Designing a minibinder against a Bacteroidota short-chain dehydrogenase/reductase

The binder covers a largely hydrophobic patch of helices and loops near the C-terminus of this short-chain dehydrogenase/reductase, with acidic side chains along its edges. All structures and effects of sequence changes are inferred from computer predictions, not measured.

Target sequence: MTNVLITGCSTGIGFVTAELLARKGYHVYATMRNPQGSPELAQLAERDNLPITIAPLDVDSDESVKTAIEQVLAQAGHIDVLINNAGIAPLSVVEETPIDVYQQVMQTNYFGTLRCIQAVLPAMRERRSGMIVNISSISGKVYAPYFGAYSATKAAVEALSESLAGEVEPLGIRVAVVVPGIIYTPLMNKLDQVAPDTNYPNMARMRALLLSSKENNIPVSLISNTIYEVIAGERTGFRHVASPDAELFLSFRASLSDEDWIASAGMDEETWIAGMAQMGINVRPYLKTPVNSPATL

Starting binder: SIEEYEKKLEKFVDLLERVYEKYADLDNFNLVFKIAYYIFLFFEDKIGKNNEVVKRAAERIQKLREKAKERAEARR

This is the structural model for those sequences.
């Protein structure tokens, strides 16, 4: 019996992955901070008789992680796969965003991943078997303005993952990184509530980009299918780019000098709006600044 | 140099063709081609509209778009 533990299952990639893996015959321990506040996955599992066990797990808390994983090990006997998916993606302005925001994003995205890894590894090492799948982002390699807090954490997760892979390779434990592109989740709607007050007016562009992500046509299922293919052994190797937009953006960034990439931030607003529209991203409704040119598609 | 951008554009179009084939189950490639057009315009601006490599890249992208439209219609 293959037991899979997934963090961040209340919505988005974690939710869809938990459902997919359960339908594929895995026993899924789907975890989230507050199961009673997010009952939808439990309801789906009961309705469709899926092998999903819902459990509270707050990746920010040493005690929550320890307790949750000890209970899963006691119930299941072992964890075959850990999927580190929980994360947050705030906007940031390097000069203006308070240090405690950077600390919180790091606590959740990086230290939360590390806490879960440290909790599962002793048993995996003793069994000489296991898999750790860490969900990254194109932001782990492509460092856009106004996304530095998030990007720093995903770069750190990728560095940690590669170092860990080398450490556990002789132990029969696999580490994989899955790299999604820009995927709409309901959490993006929270940005709609507040216009930023900043000395950096181009931050509005990143906010508009994130809010407009609901207009993307890349399904979450591409990401969950990639995760399944990794776990099932249909994809071997370390890094797995999980959507066509991620393939293009990663290759594009890798092809540019740092100077060309940085200079692109000096693009005038109408050129930027037109470029986003050509990428299928209609940012104009989400901007506060008046524009004279119509969006083109 | 212009020659470096020309090589990068050719490699990008090669990648776009591979991505099209790799994601054969995706029914709608509109976002992918919109991204491709944005990246093409970046290189066109660095190289020049009248450059032969730029013109050939544009033709390759358009042919691939036509293939994607035919594939989407065949699946309806």
């Amino acid at each position: 019996m293959t037991n899979v533990l997934i963090t961040g299952c209340s919505t988005g990639i974690g939710f869809v992955t938990a459902e997919l893996l359960a339908r594929k015959g895995y026993h899924v321990y789907a975890t989230m901070r507050n199961p009673q506040g997010s009952p939808e996955l439990a309801q789906l599992a009961e309705r469709d008789n899926l092998p999903i066990t819902i459990a509270p797990l707050d990746v920010d808390s040493d005690e929550s992680v320890k307790t949750a994983i000890e209970q899963v090990l006691a119930q299941a006997g072992h964890i075959d796969v850990l999927i580190n998916n929980a994360g947050i993606a705030p906007l940031s302005v390097v000069e203006e965003t308070p240090i405690d925001v950077y600390q919180q994003v790091m606590q959740t995205n990086y230290f939360g991943t590390l806490r879960c890894i440290q909790a599962v590894l002793p048993a995996m090492r003793e069994r000489r078997s296991g898999m750790i799948v860490n969900i990254s982002s194109i932001s782990g390699k492509v460092y856009a303005p106004y996304f530095g807090a998030y990007s720093a954490t995903k770069a750190a997760v990728e560095a940690l993952s590669e170092s860990l892979a080398g450490e556990v390779e002789p132990l029969g434990i696999r580490v994989a990184v899955v790299v999604p592109g820009i995927i709409y989740t309901p959490l993006m709607n929270k940005l709609d509530q507040v216009a930023p007050d900043t000395n950096y007016p181009n931050m509005a562009r990143m906010r508009a980009l994130l809010l407009s992500s609901k207009e993307n046509n890349i399904p979450v299922s591409l990401i969950s299918n990639t995760i399944y293919e990794v776990i099932a052994g249909e994809r071997t190797g370390f890094r797995h780019v999980a959507s066509p937009d991620a393939e293009l953006f990663l290759s594009f960034r890798a092809s540019l000098s740092d100077e060309d990439w940085i200079a692109s931030a000096g693009m005038d607003e109408e050129t930027w709006i037109a470029g986003m529209a050509q990428m299928g991203i209609n940012v104009r409704p989400y901007l506060k600044t008046p524009v004279n040119s119509p969006a083109t598609l | 140099s212009i020659e470096e951008y020309e090589k990068k554009l050719e490699k990008f179009v090669d990648l776009l063709e591979r991505v099209y084939e790799k994601y054969a189950d995706l029914d709608n490639f509109n976002l992918v081609f919109k991204i491709a057009y944005y990246i093409f315009l970046f290189f066109e601006d660095k190289i020049g509209k009248n450059n032969e490599v730029v013109k050939r890249a544009a033709e390759r992208i358009q042919k691939l778009r036509e293939k994607a439209k035919e594939r989407a219609e065949a699946r309806r």

The binder has 76 residues, so every higher residue number belongs to the target. Its first two helices lie across target L248, F249 and F252, and the loop between them sits by P244. Each candidate is compared with the parent sequence, the best design up to that point.

1. F43D replaces a helix 2 phenylalanine that rests on target F252. In the model, this leaves the binder far worse at binding. D43 finds no steady partner, and binder Y23 loses its hydrogen bond to E247. A short, charged side chain is probably a poor substitute for a ring on this nonpolar surface.

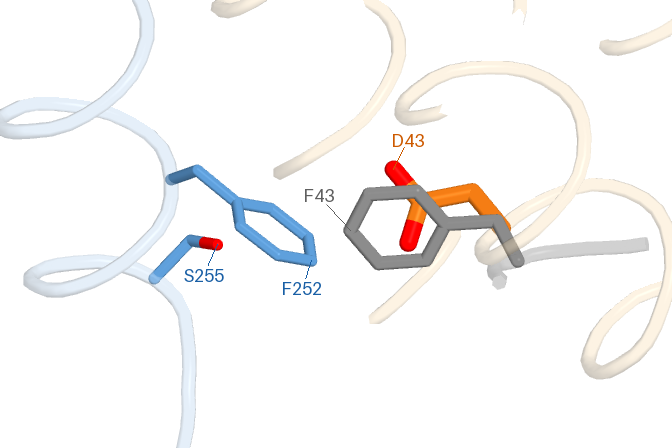
F43D near target F252 and S255, with the old side chain gray, the new one orange and target residues blue. Each close-up shows one of several predicted models, with close polar atoms joined by dashes; the text counts only contacts that most of the models share.

2. K8S and Y23L come together. K8, in helix 1, hydrogen-bonds to the target's S255 backbone, while loop residue Y23 lies against S243, P244 and E247, hydrogen-bonding to S243 and E247. Relative to the parent sequence, predicted affinity falls steeply. The model cannot place this binder reliably, so its contacts are unknown and neither replacement can be singled out.

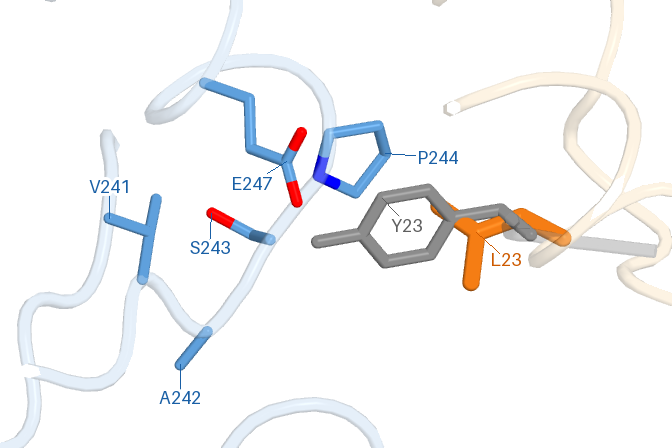
Y23L beside target V241, A242, S243, P244 and E247.

3. L26H changes a loop leucine on target P219, and L31M a helix 2 leucine on N216 and I218. With both, the target is expected to be held more weakly. H26 lies against L222 instead, and M31 only grazes N216, I218 and D245. Looser packing may be the cause, though the two effects cannot be separated.

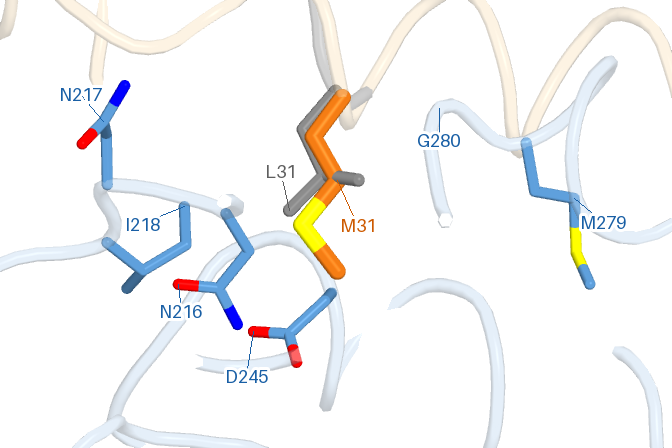
L31M among target N216, I218, D245 and M279.

4. N30F puts a ring in helix 2 where asparagine has no lasting target contact. This candidate is predicted to bind about as well as the parent sequence. F30 merely brushes N216 and I281, probably burying too little surface to matter.

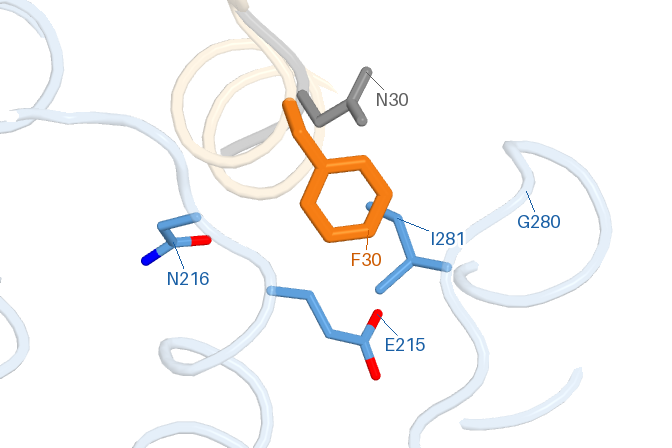
N30F near target E215, N216, G280 and I281, with the old binder overlaid on the new pose.

5. A36I enlarges a helix 2 alanine that just reaches target L248. The modelled complex becomes less stable. I36 does press against L248, so the contacts alone do not explain the loss, although it may crowd a residue already surrounded by binder side chains.

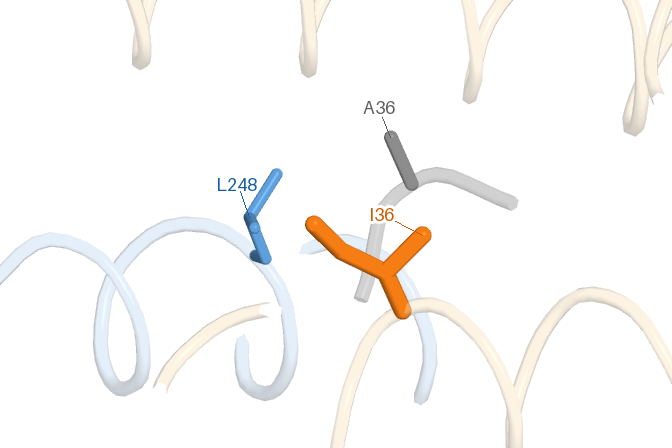
A36I next to target L248.

6. I35V removes one methyl group from a helix 2 residue touching target D245, L248, F249 and M279. The result is a tighter predicted binder, and it becomes the parent sequence. V35 keeps L248 and F249 while the pose shifts: binder N30 now hydrogen-bonds to N216 and L31 reaches I182, though Y23 loses its bond to the S243 backbone. The smaller side chain may let the helix settle better, without pressing a nonpolar group against charged D245.

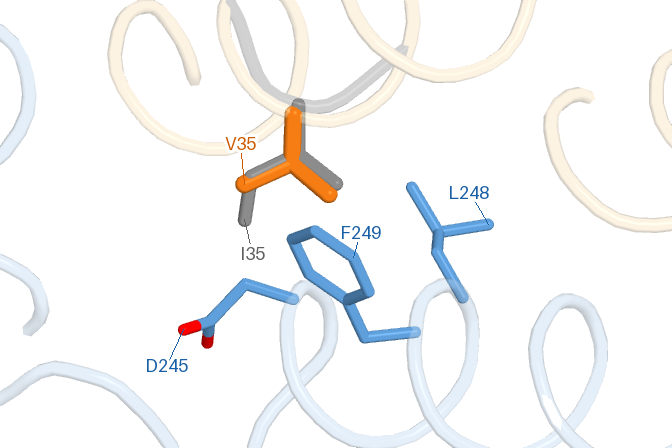
I35V by target D245, L248 and F249, with the old binder overlaid on the new pose.

7. L16F alters a helix 1 contact with target L248, and L41M a helix 2 contact with G275 and M276. Together they appear to leave modelled binding no better or worse. F16 still meets L248, and M41 touches M267 and G275. Both sites may tolerate other hydrophobic residues, unless opposing effects cancel.

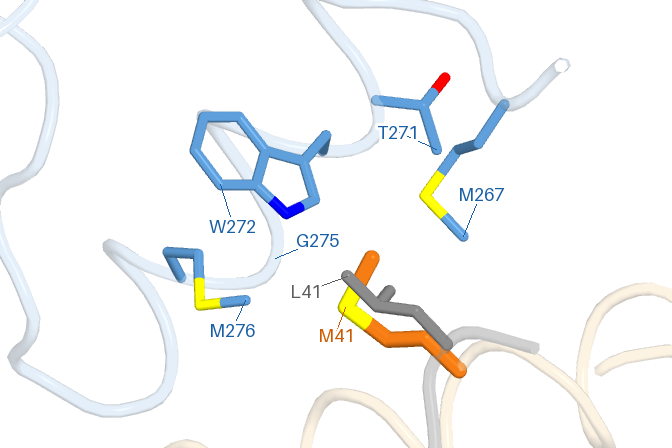
L41M near target M267, T271, W272, G275 and M276.

8. V19M lengthens a helix 1 valine that sits on target P244 and E247. Computed affinity drops below that of the parent sequence. M19 keeps both partners and adds L248, while binder Y37 loses I281 and L41 loses M276. A long, flexible side chain may fit less well here than compact valine.

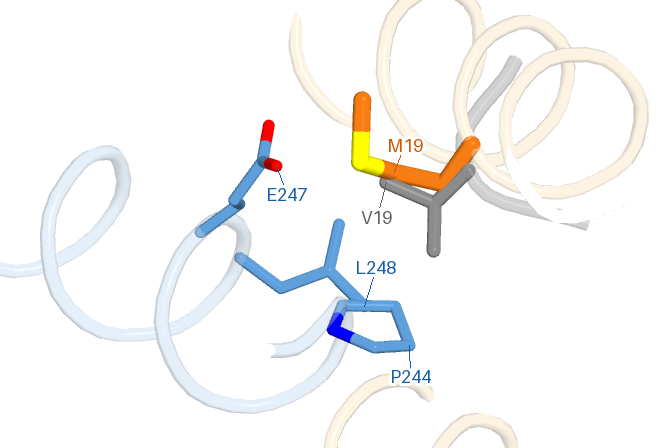
V19M against target P244, E247 and L248.

9. F42K replaces a helix 2 ring that covers target F252, L256, D260 and S264. The prediction is a weaker hold on the target. K42 still touches F252 and forms hydrogen bonds to S264, but gives up L256 and D260. The new polar bonds apparently do not repay the lost packing.

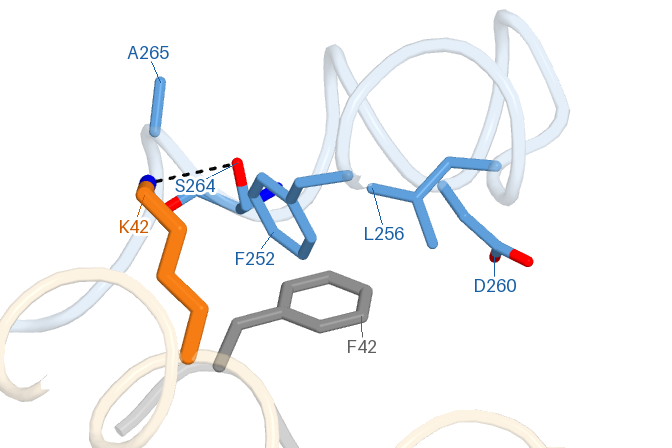
F42K among target F252, L256, D260 and S264.

10. Y23L is now tried alone. In this parent sequence, the tyrosine contacts target L222, S243, P244 and E247, with a hydrogen bond to E247. The candidate is predicted to bind far worse. L23 retains only P244, suggesting that hydrophobicity cannot stand in for the ring's reach and its hydroxyl. This replacement may also account for much of the loss in candidate 2.

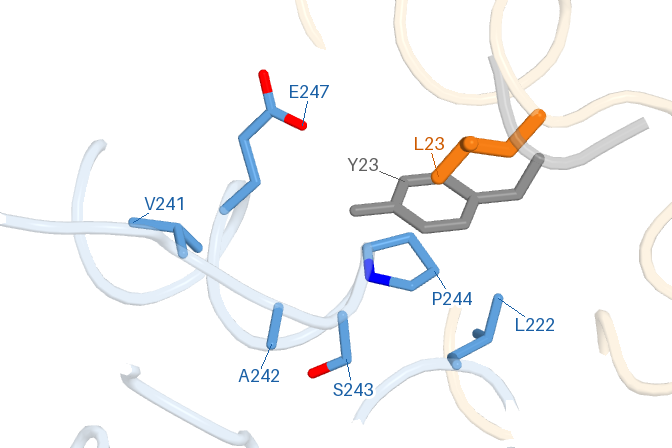
Y23L near target L222, S243, P244 and E247.

11. N28M changes a loop residue that skims target N216, N217 and I218, and A36T changes the alanine beside L248. The complex is expected to be less stable. M28 settles on L222 and P244, T36 still hardly reaches L248, and binder L26 and L31 lose P219 and I182. Either the rearranged loop contacts or a branched residue at 36, as in candidate 5, could be responsible.

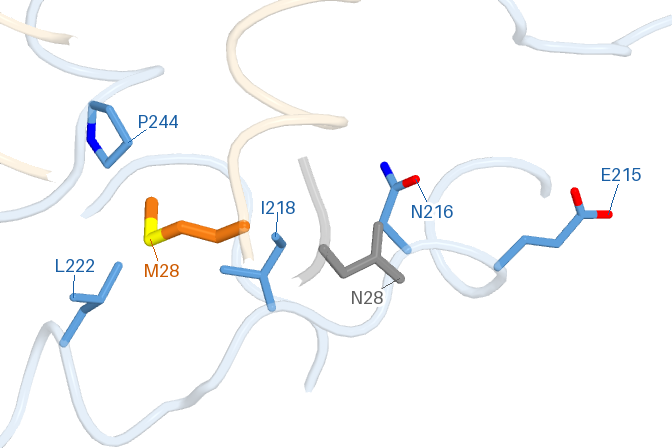
N28M near target N216, I218, L222 and P244.

12. K34R and V35L enlarge neighbours in helix 2. K34 hydrogen-bonds to target S212 and touches I281, while V35 rests on L248 and F249. The pair gives a much looser predicted binder. R34 bonds to N216 and the backbone of M279 and G280, L35 trades its hydrophobic partners for D245, and binder N30 and L31 lose N216 and I182. Added bulk may undo the seating gained with valine, but neither replacement is isolated.

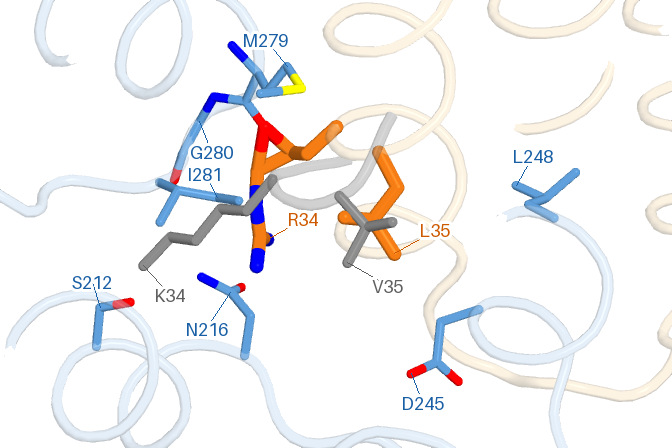
K34R and V35L among target S212, N216, D245, L248 and M279.

13. N28D makes the lightly touching loop asparagine acidic, and V35I restores isoleucine over target L248 and F249. In the model, binding worsens. D28 has no stable contact, I35 meets D245 again, and the binder's N30 and L31 again lose N216 and I182. This mirrors candidate 6 and points to position 35, although D28 may contribute.

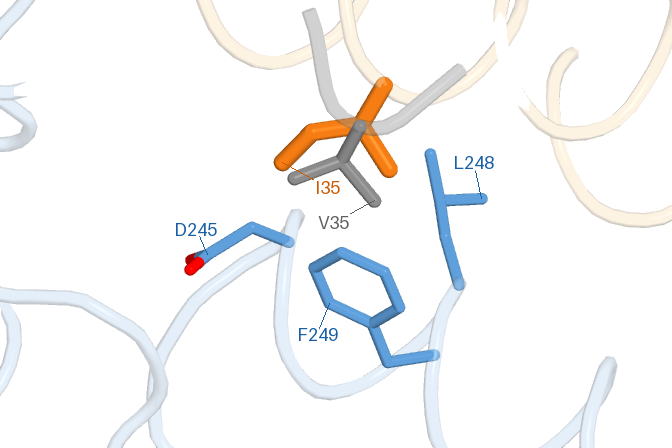
V35I beside target D245, L248 and F249.

14. Y23K puts lysine in place of the loop tyrosine that spans target L222, S243, P244 and E247. Predicted affinity falls far below the parent sequence's. K23 keeps none of those contacts and lies near R235, another positive charge. Repulsion may add to the damage, but the loss shared with leucine is the ring and its hydrogen bond.

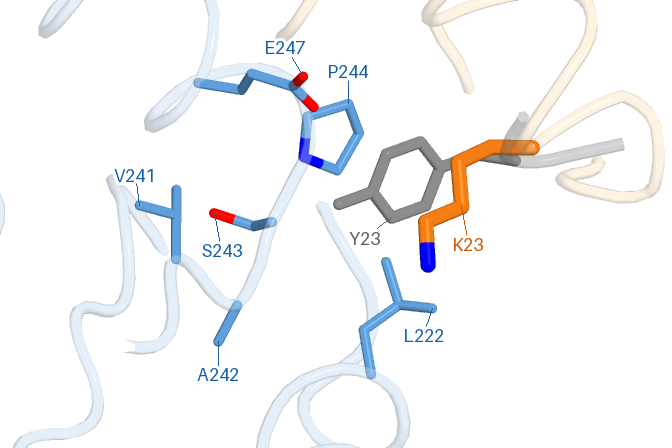
Y23K near target L222, S243, P244 and E247.

15. K34A removes the lysine contacting target S212 and I281, and K69I changes a helix 3 residue with no steady target contact. The target is predicted to be held more tightly, and both replacements enter the parent sequence. A34 nestles against M276 and I281, while binder F33 gains M279 and Y38 gains F252. Alanine plausibly allows a closer approach to this nonpolar patch. I69 still makes no lasting contact, but an indirect contribution cannot be excluded.

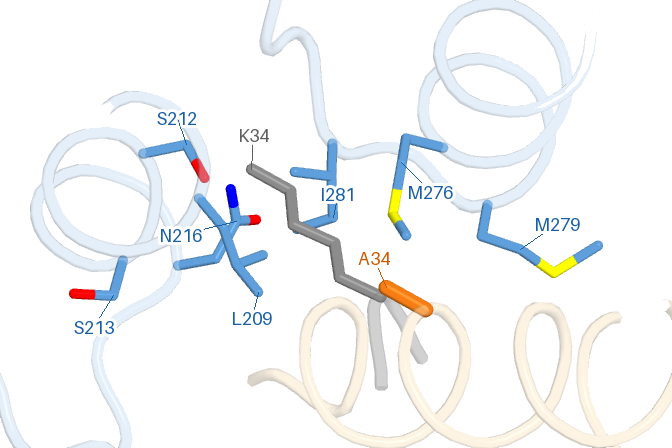
K34A among target S212, N216, M276, M279 and I281.

16. L15F enlarges a helix 1 leucine on target L248. This candidate binds about the same in the prediction. F15 adds E247 and S251, but binder F12 loses L248 and Y38 loses F252, so gains and losses may balance.

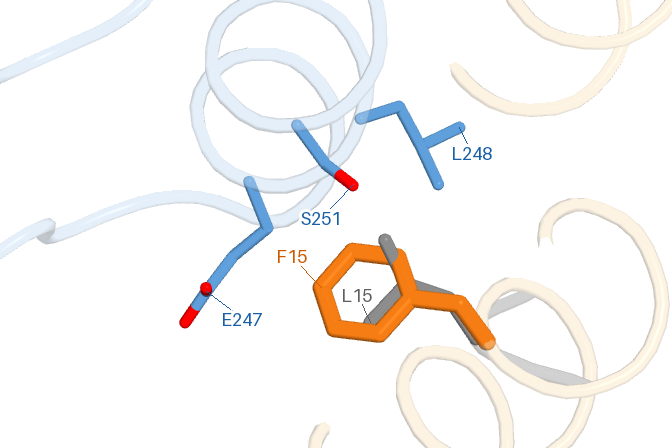
L15F beside target E247, L248 and S251.

17. Q62M and R71Y change two helix 3 residues, neither in steady contact with the target. The computed complex is about as stable as before. M62 reaches M279 and Y71 finds no partner, suggesting that one added peripheral contact counts for little.

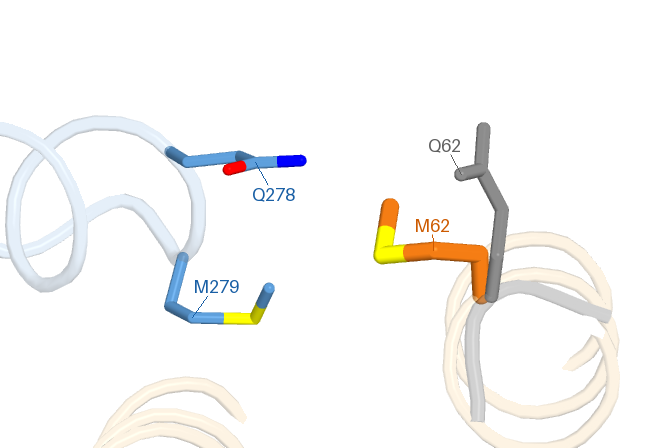
Q62M near target Q278 and M279.

The best design overall is candidate 15, which carries K34A, I35V and K69I. It is predicted to bind far better than the starting design, with a confidently modelled interface.

Final binder: SIEEYEKKLEKFVDLLERVYEKYADLDNFNLVFAVAYYIFLFFEDKIGKNNEVVKRAAERIQKLREKAIERAEARR

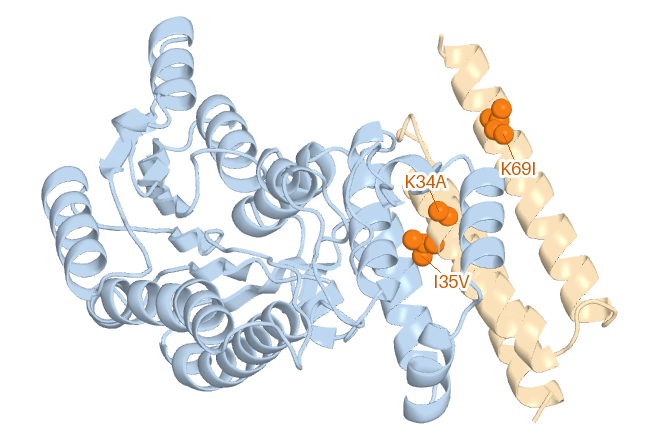
The final complex, with the target pale blue, the binder pale orange and side chains that differ from the start as orange spheres.

The predictions favor hydrophobic cover over target L248, F249 and F252, supplied by binder F12, L15, L16, V35, Y38, I39, F42 and F43. They favor aromatic rings over charged residues at binder positions 42 and 43, and tyrosine at 23, where it lies on P244 and hydrogen-bonds to E247. Charge pairs sit at the rim, binder K22 with E247 and K46 with D260, although these go untested.

Where the helices approach the target closely, the predictions favor small side chains: valine at binder positions 19 and 35, alanine at 36, and probably alanine at 34 against M276 and I281. They argue against adding bulk at these sites or trading ring packing for charge. An extra contact alone is a poor guide, since several candidates gain one with no predicted benefit.